# How a nanobody design met the HigA antitoxin, side chain by side chain

The starting design was a 124-residue nanobody that sat against a patch of helices and loops on a HigA family addiction module antitoxin from Bilophila. Every structure and outcome described here was computed rather than measured.

Target sequence: MRVRTHPGEILLKEFLKPMYITPHALAIALGVPATSIADIVHQRRAATADTAAQLSRYFGTKPDFWLNLQSAHDISAAERDKAAEL

Starting design: QVQLQQSGGGLVQAGGSLRLSCAASGRTDGINYMGWFRQAPGKEREFVGGIILKSGHQTYADSVRGRFTISRDDAKATVYLQMNSLKPEDTAVYYCATADQVPRVRSAESYSIWGQGTQVTVSS

Predicted starting complex, target first:
Amino acid sequence: MRVRTHPGEILLKEFLKPMYITPHALAIALGVPATSIADIVHQRRAATADTAAQLSRYFGTKPDFWLNLQSAHDISAAERDKAAEL
Amino acid sequence: QVQLQQSGGGLVQAGGSLRLSCAASGRTDGINYMGWFRQAPGKEREFVGGIILKSGHQTYADSVRGRFTISRDDAKATVYLQMNSLKPEDTAVYYCATADQVPRVRSAESYSIWGQGTQVTVSS
């Protein structure tokens, strides 16, 4: 089973790029550290509950939208890793 | 349900200005984005611009950037499209639109709730 899409890819392709928002500008608008959004977009960092809530408020997505994406990604990655074991 | 009622529009000379209105009524608590589209005769409906209602962030198509401005009056549940420096190429029926969930903002197919349309005609 392939790993489900990281929420950072959805954030970049479906929100930031179509709206001409840079990760840096979003971090400023949310009041989070400058690198936090960039790290999520580059899939180096998970979207935490606090950041996911801020994203939902900013974009007007459902409150659990970003956490559900993160959970689906994390579970599928764990299943891939488990399948690599004996 | 949400209904969108448009007003404004009409005939204007090139270089002129118009302001379109889109008033939302009904159950508006689930509206998070308002988009503006236009359709010229014989063409597909194209994205003009939109606004994220919670954050106020505005997005514009390249063809109207710098000339069109979206604003809102939250007390009236109304979004406006201010169109300046109008060109004959801006002639179209203009629509406001929204959806129950955040749409793919540039794609008309992701919007489920549409205003009735307002004709804008720009003469040279």

Numbering runs sequentially along each chain and follows no antibody scheme. In the binder's CDR2, Ile52 lay against a hydrophobic cluster of target Met19, Tyr58 and Phe59, while binder Ser55 hydrogen-bonded to the backbone of that tyrosine. From CDR3, Val102 touched target Phe15, Arg104 formed a salt bridge with target Glu14, and Arg106 bonded to the backbone of target Pro18. CDR1 reached target Gly60, and the framework met target Tyr20.

## CDR2 and its neighbours in CDR1 and CDR3

What the I52K and R106K mutant did to predicted binding, relative to the starting design, was reduce it sharply. It could not be placed reliably on the target, so only the old contacts offered clues. Lysine at binder position 52 would have brought a charge into the hydrophobic cluster, and at 106 it would have lacked arginine's broad hydrogen-bonding head. Either could have been responsible.

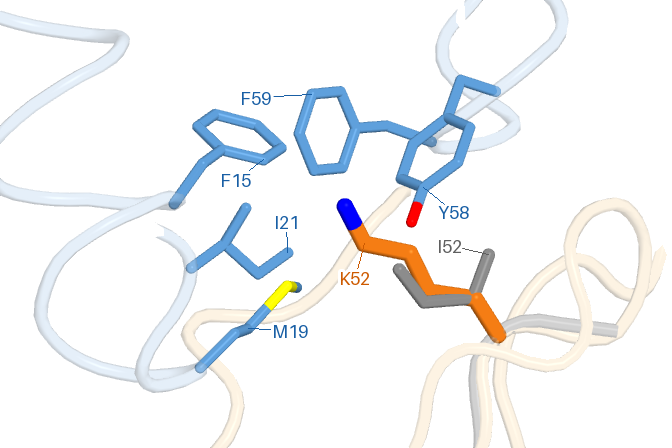
I52K is laid onto the earlier design's pose near target Met19, Tyr58 and Phe59, with the old side chain gray, the new one orange and target residues blue. Throughout, dashed lines are the polar contacts of just the one model drawn; the text follows the consensus of the predictions, so the two can differ.

The S55D and R106V mutant was set against the starting design, and its modelled binding was far inferior. No dependable pose emerged. Binder Ser55 and Arg106 had both bonded to target backbone, and neither an aspartate nor a valine side chain normally donates a hydrogen bond, so both attachments may have been lost together.

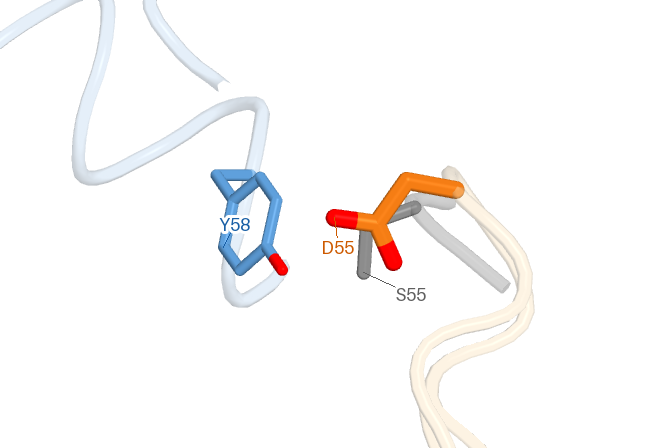
S55D is overlaid on the earlier design's pose beside target Tyr58.

There was reason to expect that N32S with T59D made binding much weaker. Binder Asn32 had bonded to the backbone of target Gly60, and binder Thr59 had rested on target Met19. The mutant's position was uncertain, but a carboxylate next to methionine was a plausible liability, since it would shed water without gaining a polar partner. The serine's share was unknown.

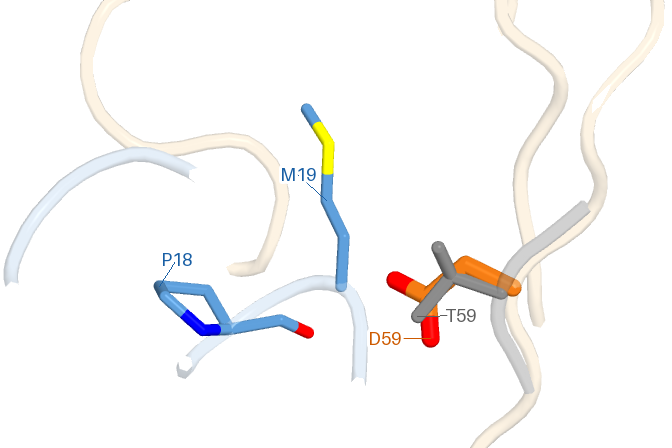
T59D is superimposed on the earlier design's pose near target Pro18 and Met19.

N32A on the binder sent predicted binding up, and this mutant became the running best. Alanine gave up the CDR1 hydrogen bond to target Gly60 but stayed in contact with it. Elsewhere, binder Tyr33 gained contact with target Met19, and binder Val105 with target Pro18. Perhaps the smaller side chain let the loops settle closer, and the asparagine's bond had done little more than repay the cost of taking an amide out of water.

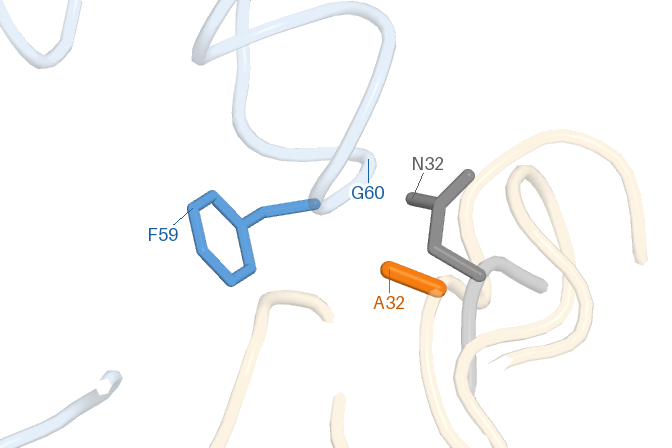
N32A is shown with target Phe59 and Gly60.

## Around target Met19 and the stretch from Tyr58 to Thr61

Adding I52L and S55N to the running best reduced predicted binding. Binder Leu52 still touched target Tyr58 and Phe59 but no longer reached Met19, while binder Asn55 kept the backbone bond that serine had made. Binder Val102 also lost target Thr61. Moving the branch point at position 52 may have loosened the fit, although the pair did not isolate that effect.

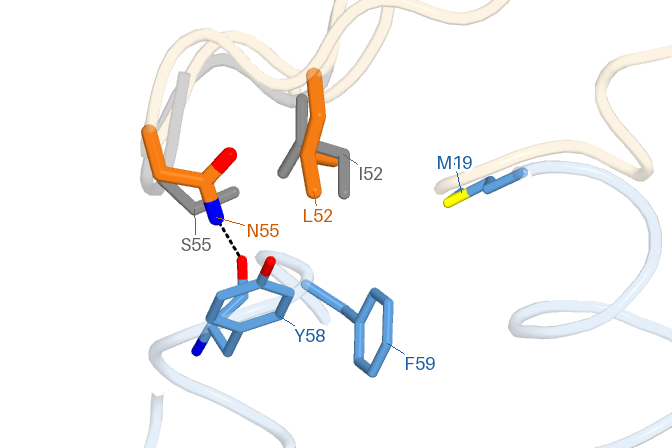
I52L and S55N are shown against target Met19, Tyr58 and Phe59.

Set against the running best, the T59F and V102P mutant was computed to be an inferior binder. The new phenylalanine in CDR2 lay on target Met19, as threonine had, and the proline in CDR3 kept valine's contacts with target Phe15 and Thr61. Binder Tyr33 gained a bond to the backbone of target Phe59, while binder Val105 left target Pro18. That trade did not clearly explain the decline.

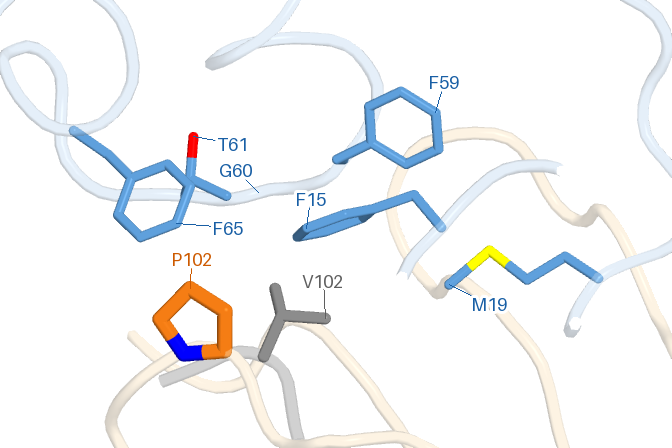
V102P is shown among target Phe15, Met19, Phe59 and Thr61.

Q58T together with V102P was expected to make binding much weaker. Neither glutamine nor threonine at binder position 58 in CDR2 held a steady contact, and binder Pro102 again touched target Phe15 and Thr61. Binder Lys54 even gained contact with target Gly60, so the contacts left this large drop unexplained.

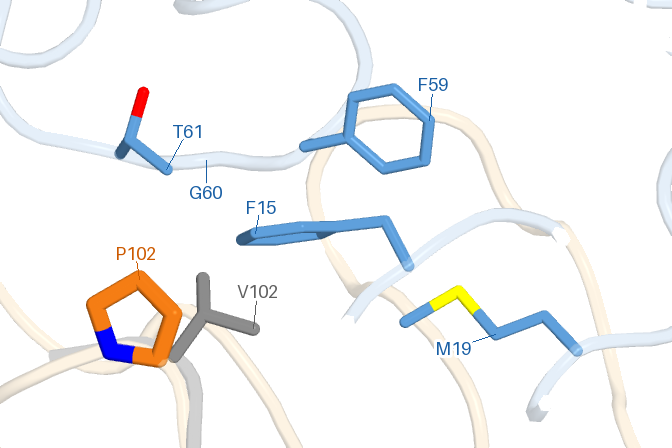
V102P is shown near target Phe15, Gly60 and Thr61.

S55N alone took predicted binding far below the running best. Serine had fitted against target Tyr58 and bonded to its backbone, whereas this mutant had no trustworthy placement. A longer amide may have been awkward at such close range. The same replacement had kept the bond and cost less alongside I52L, so its effect seemed to depend on its neighbours.

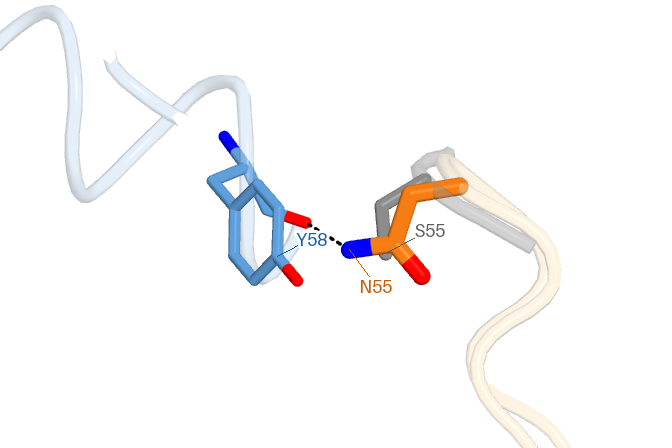
S55N is shown beside target Tyr58.

## CDR3 and the surface around target Phe15

What V102P with P103I did to predicted binding was improve it, and both joined N32A in the running best. Binder Pro103 had made no lasting contact, but Ile103 lay against target Glu14, Phe15 and Phe65. Binder Pro102 kept target Phe15 and exchanged Thr61 for Met19 and Phe59. Next door, binder Arg104 gained a backbone-to-backbone hydrogen bond with target Glu14. Binder Lys54 and Thr59 picked up target Gly60 and Tyr20 respectively, while framework Asp62 lost its bond to that tyrosine.

Proline restricts the backbone, so shifting it by one position may have reshaped CDR3 and presented the isoleucine to the aromatic rings. V102P had appeared in two losing mutants, which suggested that its partner mattered, but P103I was never tried alone and the credit belonged to the pair.

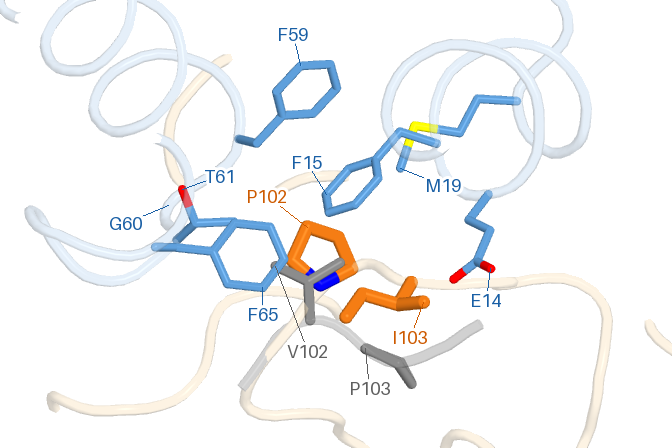
V102P and P103I are shown with target Glu14, Phe15, Met19, Phe59 and Phe65.

The Q101S and V105S mutant was compared with this new running best, and its computed binding was far inferior. Binder Gln101 had only grazed target Thr61, Lys62 and Phe65, and serine there made no consistent contact. Binder Val105 had covered target Pro18 and Met19, whereas Ser105 merely brushed the methionine. Binder Ala32 lost target Gly60, and binder Thr59 lost both target Tyr20 and a bond to the Met19 backbone, although framework Asp62 regained its bond. Uncovering nonpolar surface at position 105 seemed the likelier cause, without being isolated.

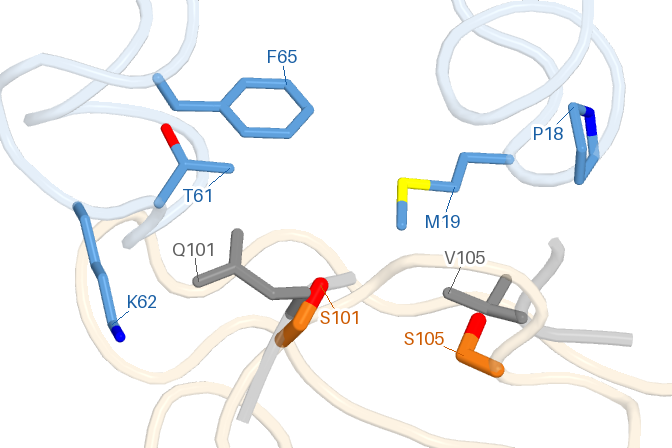
V105S and Q101S are shown with target Pro18, Met19, Thr61, Lys62 and Phe65.

There were grounds to expect weaker binding from I103L. Leucine touched the same target residues as isoleucine, Glu14, Phe15 and Phe65, but binder Pro102 lost target Met19 and binder Thr59 lost target Tyr20. Because the two side chains are isomers, the difference probably lay in shape, with isoleucine's branch near the backbone helping to position the loop.

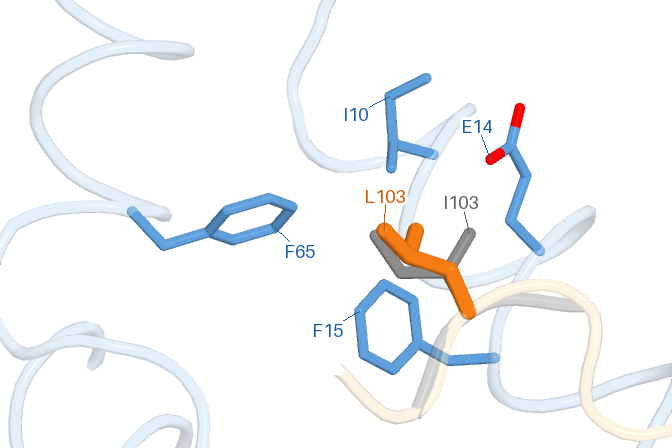
I103L is shown against target Ile10, Glu14, Phe15 and Phe65.

Q101E on the binder left predicted binding essentially flat, and it was not carried forward. Glutamate settled against target Thr61 and Phe65, which glutamine had only skimmed, but formed no salt bridge with nearby target Lys62. The closer contact may have been offset by the cost of partly burying a charge.

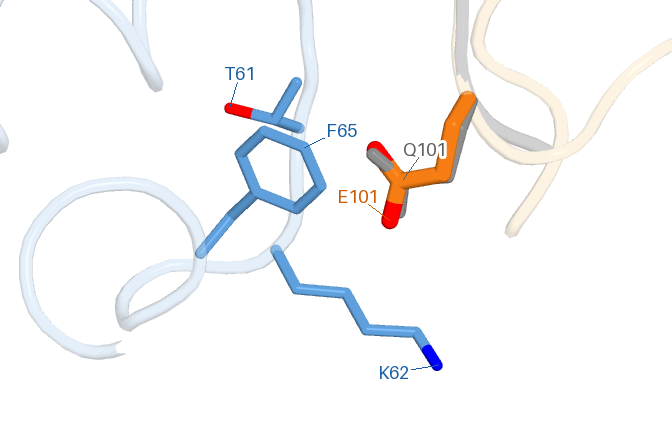
Q101E is shown near target Thr61, Lys62 and Phe65.

## The CDR2 turn and target Pro18 to Ile21

The effect of Y33F with S55V was to reduce modelled binding. At binder position 33 in CDR1, either ring made only glancing contact with target Met19. Binder Val55 still leaned on target Tyr58 but had no hydroxyl to bond to its backbone, and binder Ile52 lost that tyrosine. Binder Thr59 again lost its backbone bond and its contact with target Tyr20, while framework Asp62 recovered its bond. The missing serine hydroxyl was a reasonable suspect, though Y33F could have contributed.

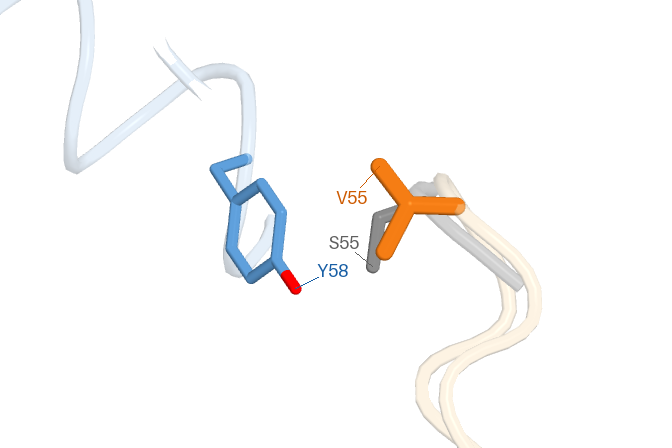
S55V is shown next to target Tyr58.

Weighed against the running best, the I52Y and S55H mutant was far inferior in predicted binding. It had no convincing pose. Both replacements put rings where smaller side chains had fitted closely against target Tyr58, so crowding of CDR2 was a plausible explanation.

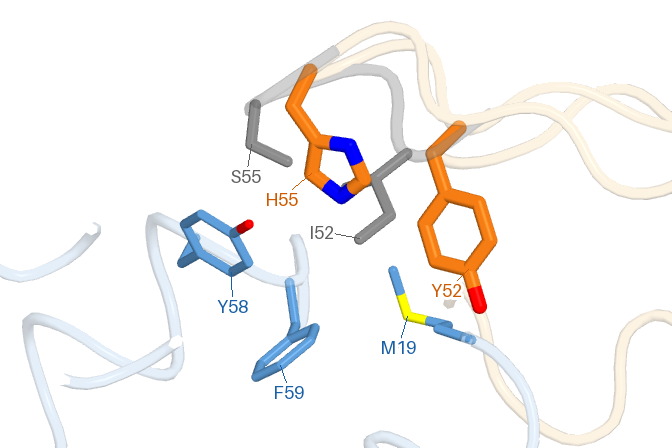
I52Y and S55H are shown with target Met19, Tyr58 and Phe59.

K54I with R106I gave reason to expect much weaker binding. In the running best, binder Lys54 had rested on target Gly60, while binder Arg106 had lain along target Pro18 and Tyr20 and hydrogen-bonded to both. The mutant's placement was unresolved, but isoleucine at 106 could supply neither arginine's reach nor its side-chain bonds, which may have accounted for part of the loss.

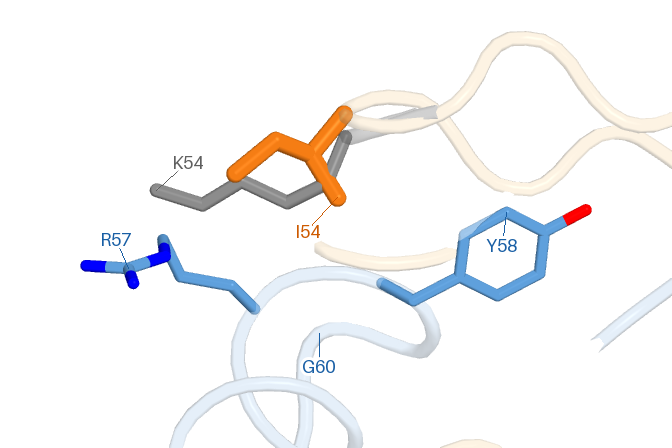
K54I is shown near target Arg57, Tyr58 and Gly60.

With S55P and R106L on the binder, computed binding fell far below the running best. No reliable arrangement was found here either. Proline removed the hydroxyl beside target Tyr58 and may have distorted the CDR2 turn, while leucine offered target Pro18 and Tyr20 only a nonpolar surface.

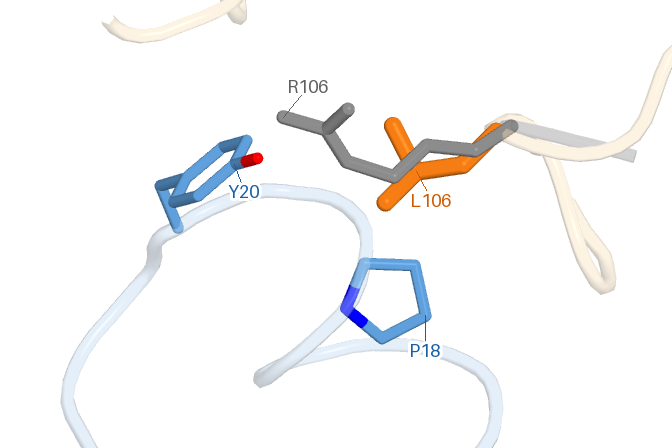
R106L is shown beside target Pro18 and Tyr20.

What A32G with H57Y did to predicted binding was reduce it. Binder Gly32 lost alanine's contact with target Gly60 and scarcely reached target Phe59. Binder Tyr57 kept histidine's contacts with target Met19 and Ile21 and added a bond to the Met19 backbone, but binder Ile52 lost target Tyr58. Either a more flexible CDR1 or a bulkier CDR2 could have outweighed the added bond.

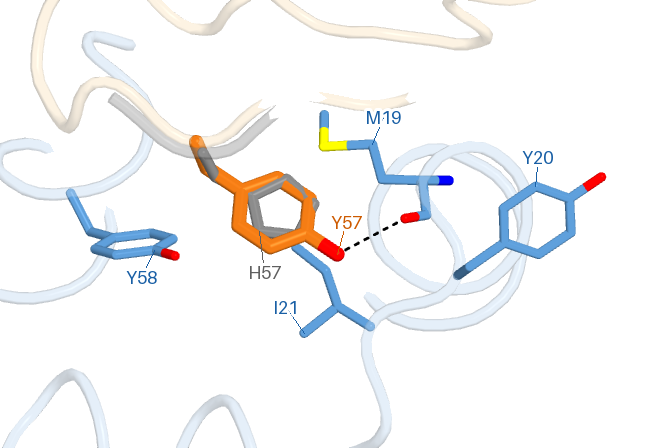
H57Y is shown with target Met19, Tyr20, Ile21 and Tyr58.

## The whole interface

The best design overall carried N32A, V102P and P103I. Its predicted binding was far better than the starting design's, and its interface was modelled with moderate confidence.

Final design: QVQLQQSGGGLVQAGGSLRLSCAASGRTDGIAYMGWFRQAPGKEREFVGGIILKSGHQTYADSVRGRFTISRDDAKATVYLQMNSLKPEDTAVYYCATADQPIRVRSAESYSIWGQGTQVTVSS

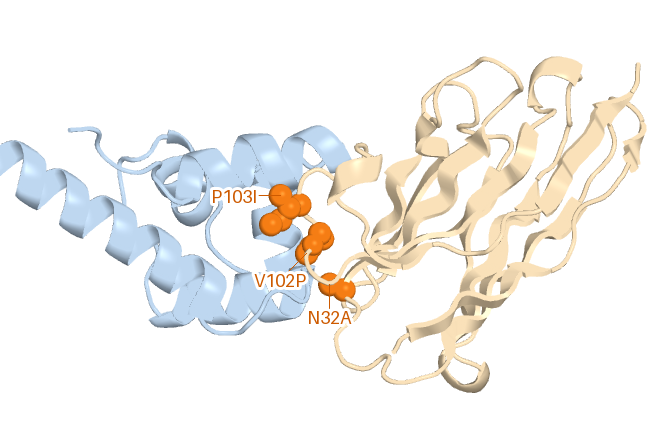
The final complex is shown with the target pale blue, the binder pale orange and the side chains changed by N32A, V102P and P103I as orange spheres.

The predictions favored a binder that covered target Phe15, Met19, Tyr58, Phe59 and Phe65 with closely fitting nonpolar side chains. On the binder, that meant isoleucine at 52, proline at 102 paired with isoleucine rather than leucine at 103, and valine at 105. Alanine at 32 suited the contact with target Gly60 better than asparagine did.

Around that core, the favored design kept its polar attachments: binder Ser55 to the backbone of target Tyr58, binder Thr59 to the backbone of target Met19, binder Arg104 to target Glu14, and binder Arg106 to target Pro18 and Tyr20. Every mutant that replaced Ser55 or Arg106 was predicted to bind less well, though the arginine was never changed alone. On similarly paired evidence, the predictions argued against charge or bulk at binder positions 52 and 59, and against a small polar residue at 105.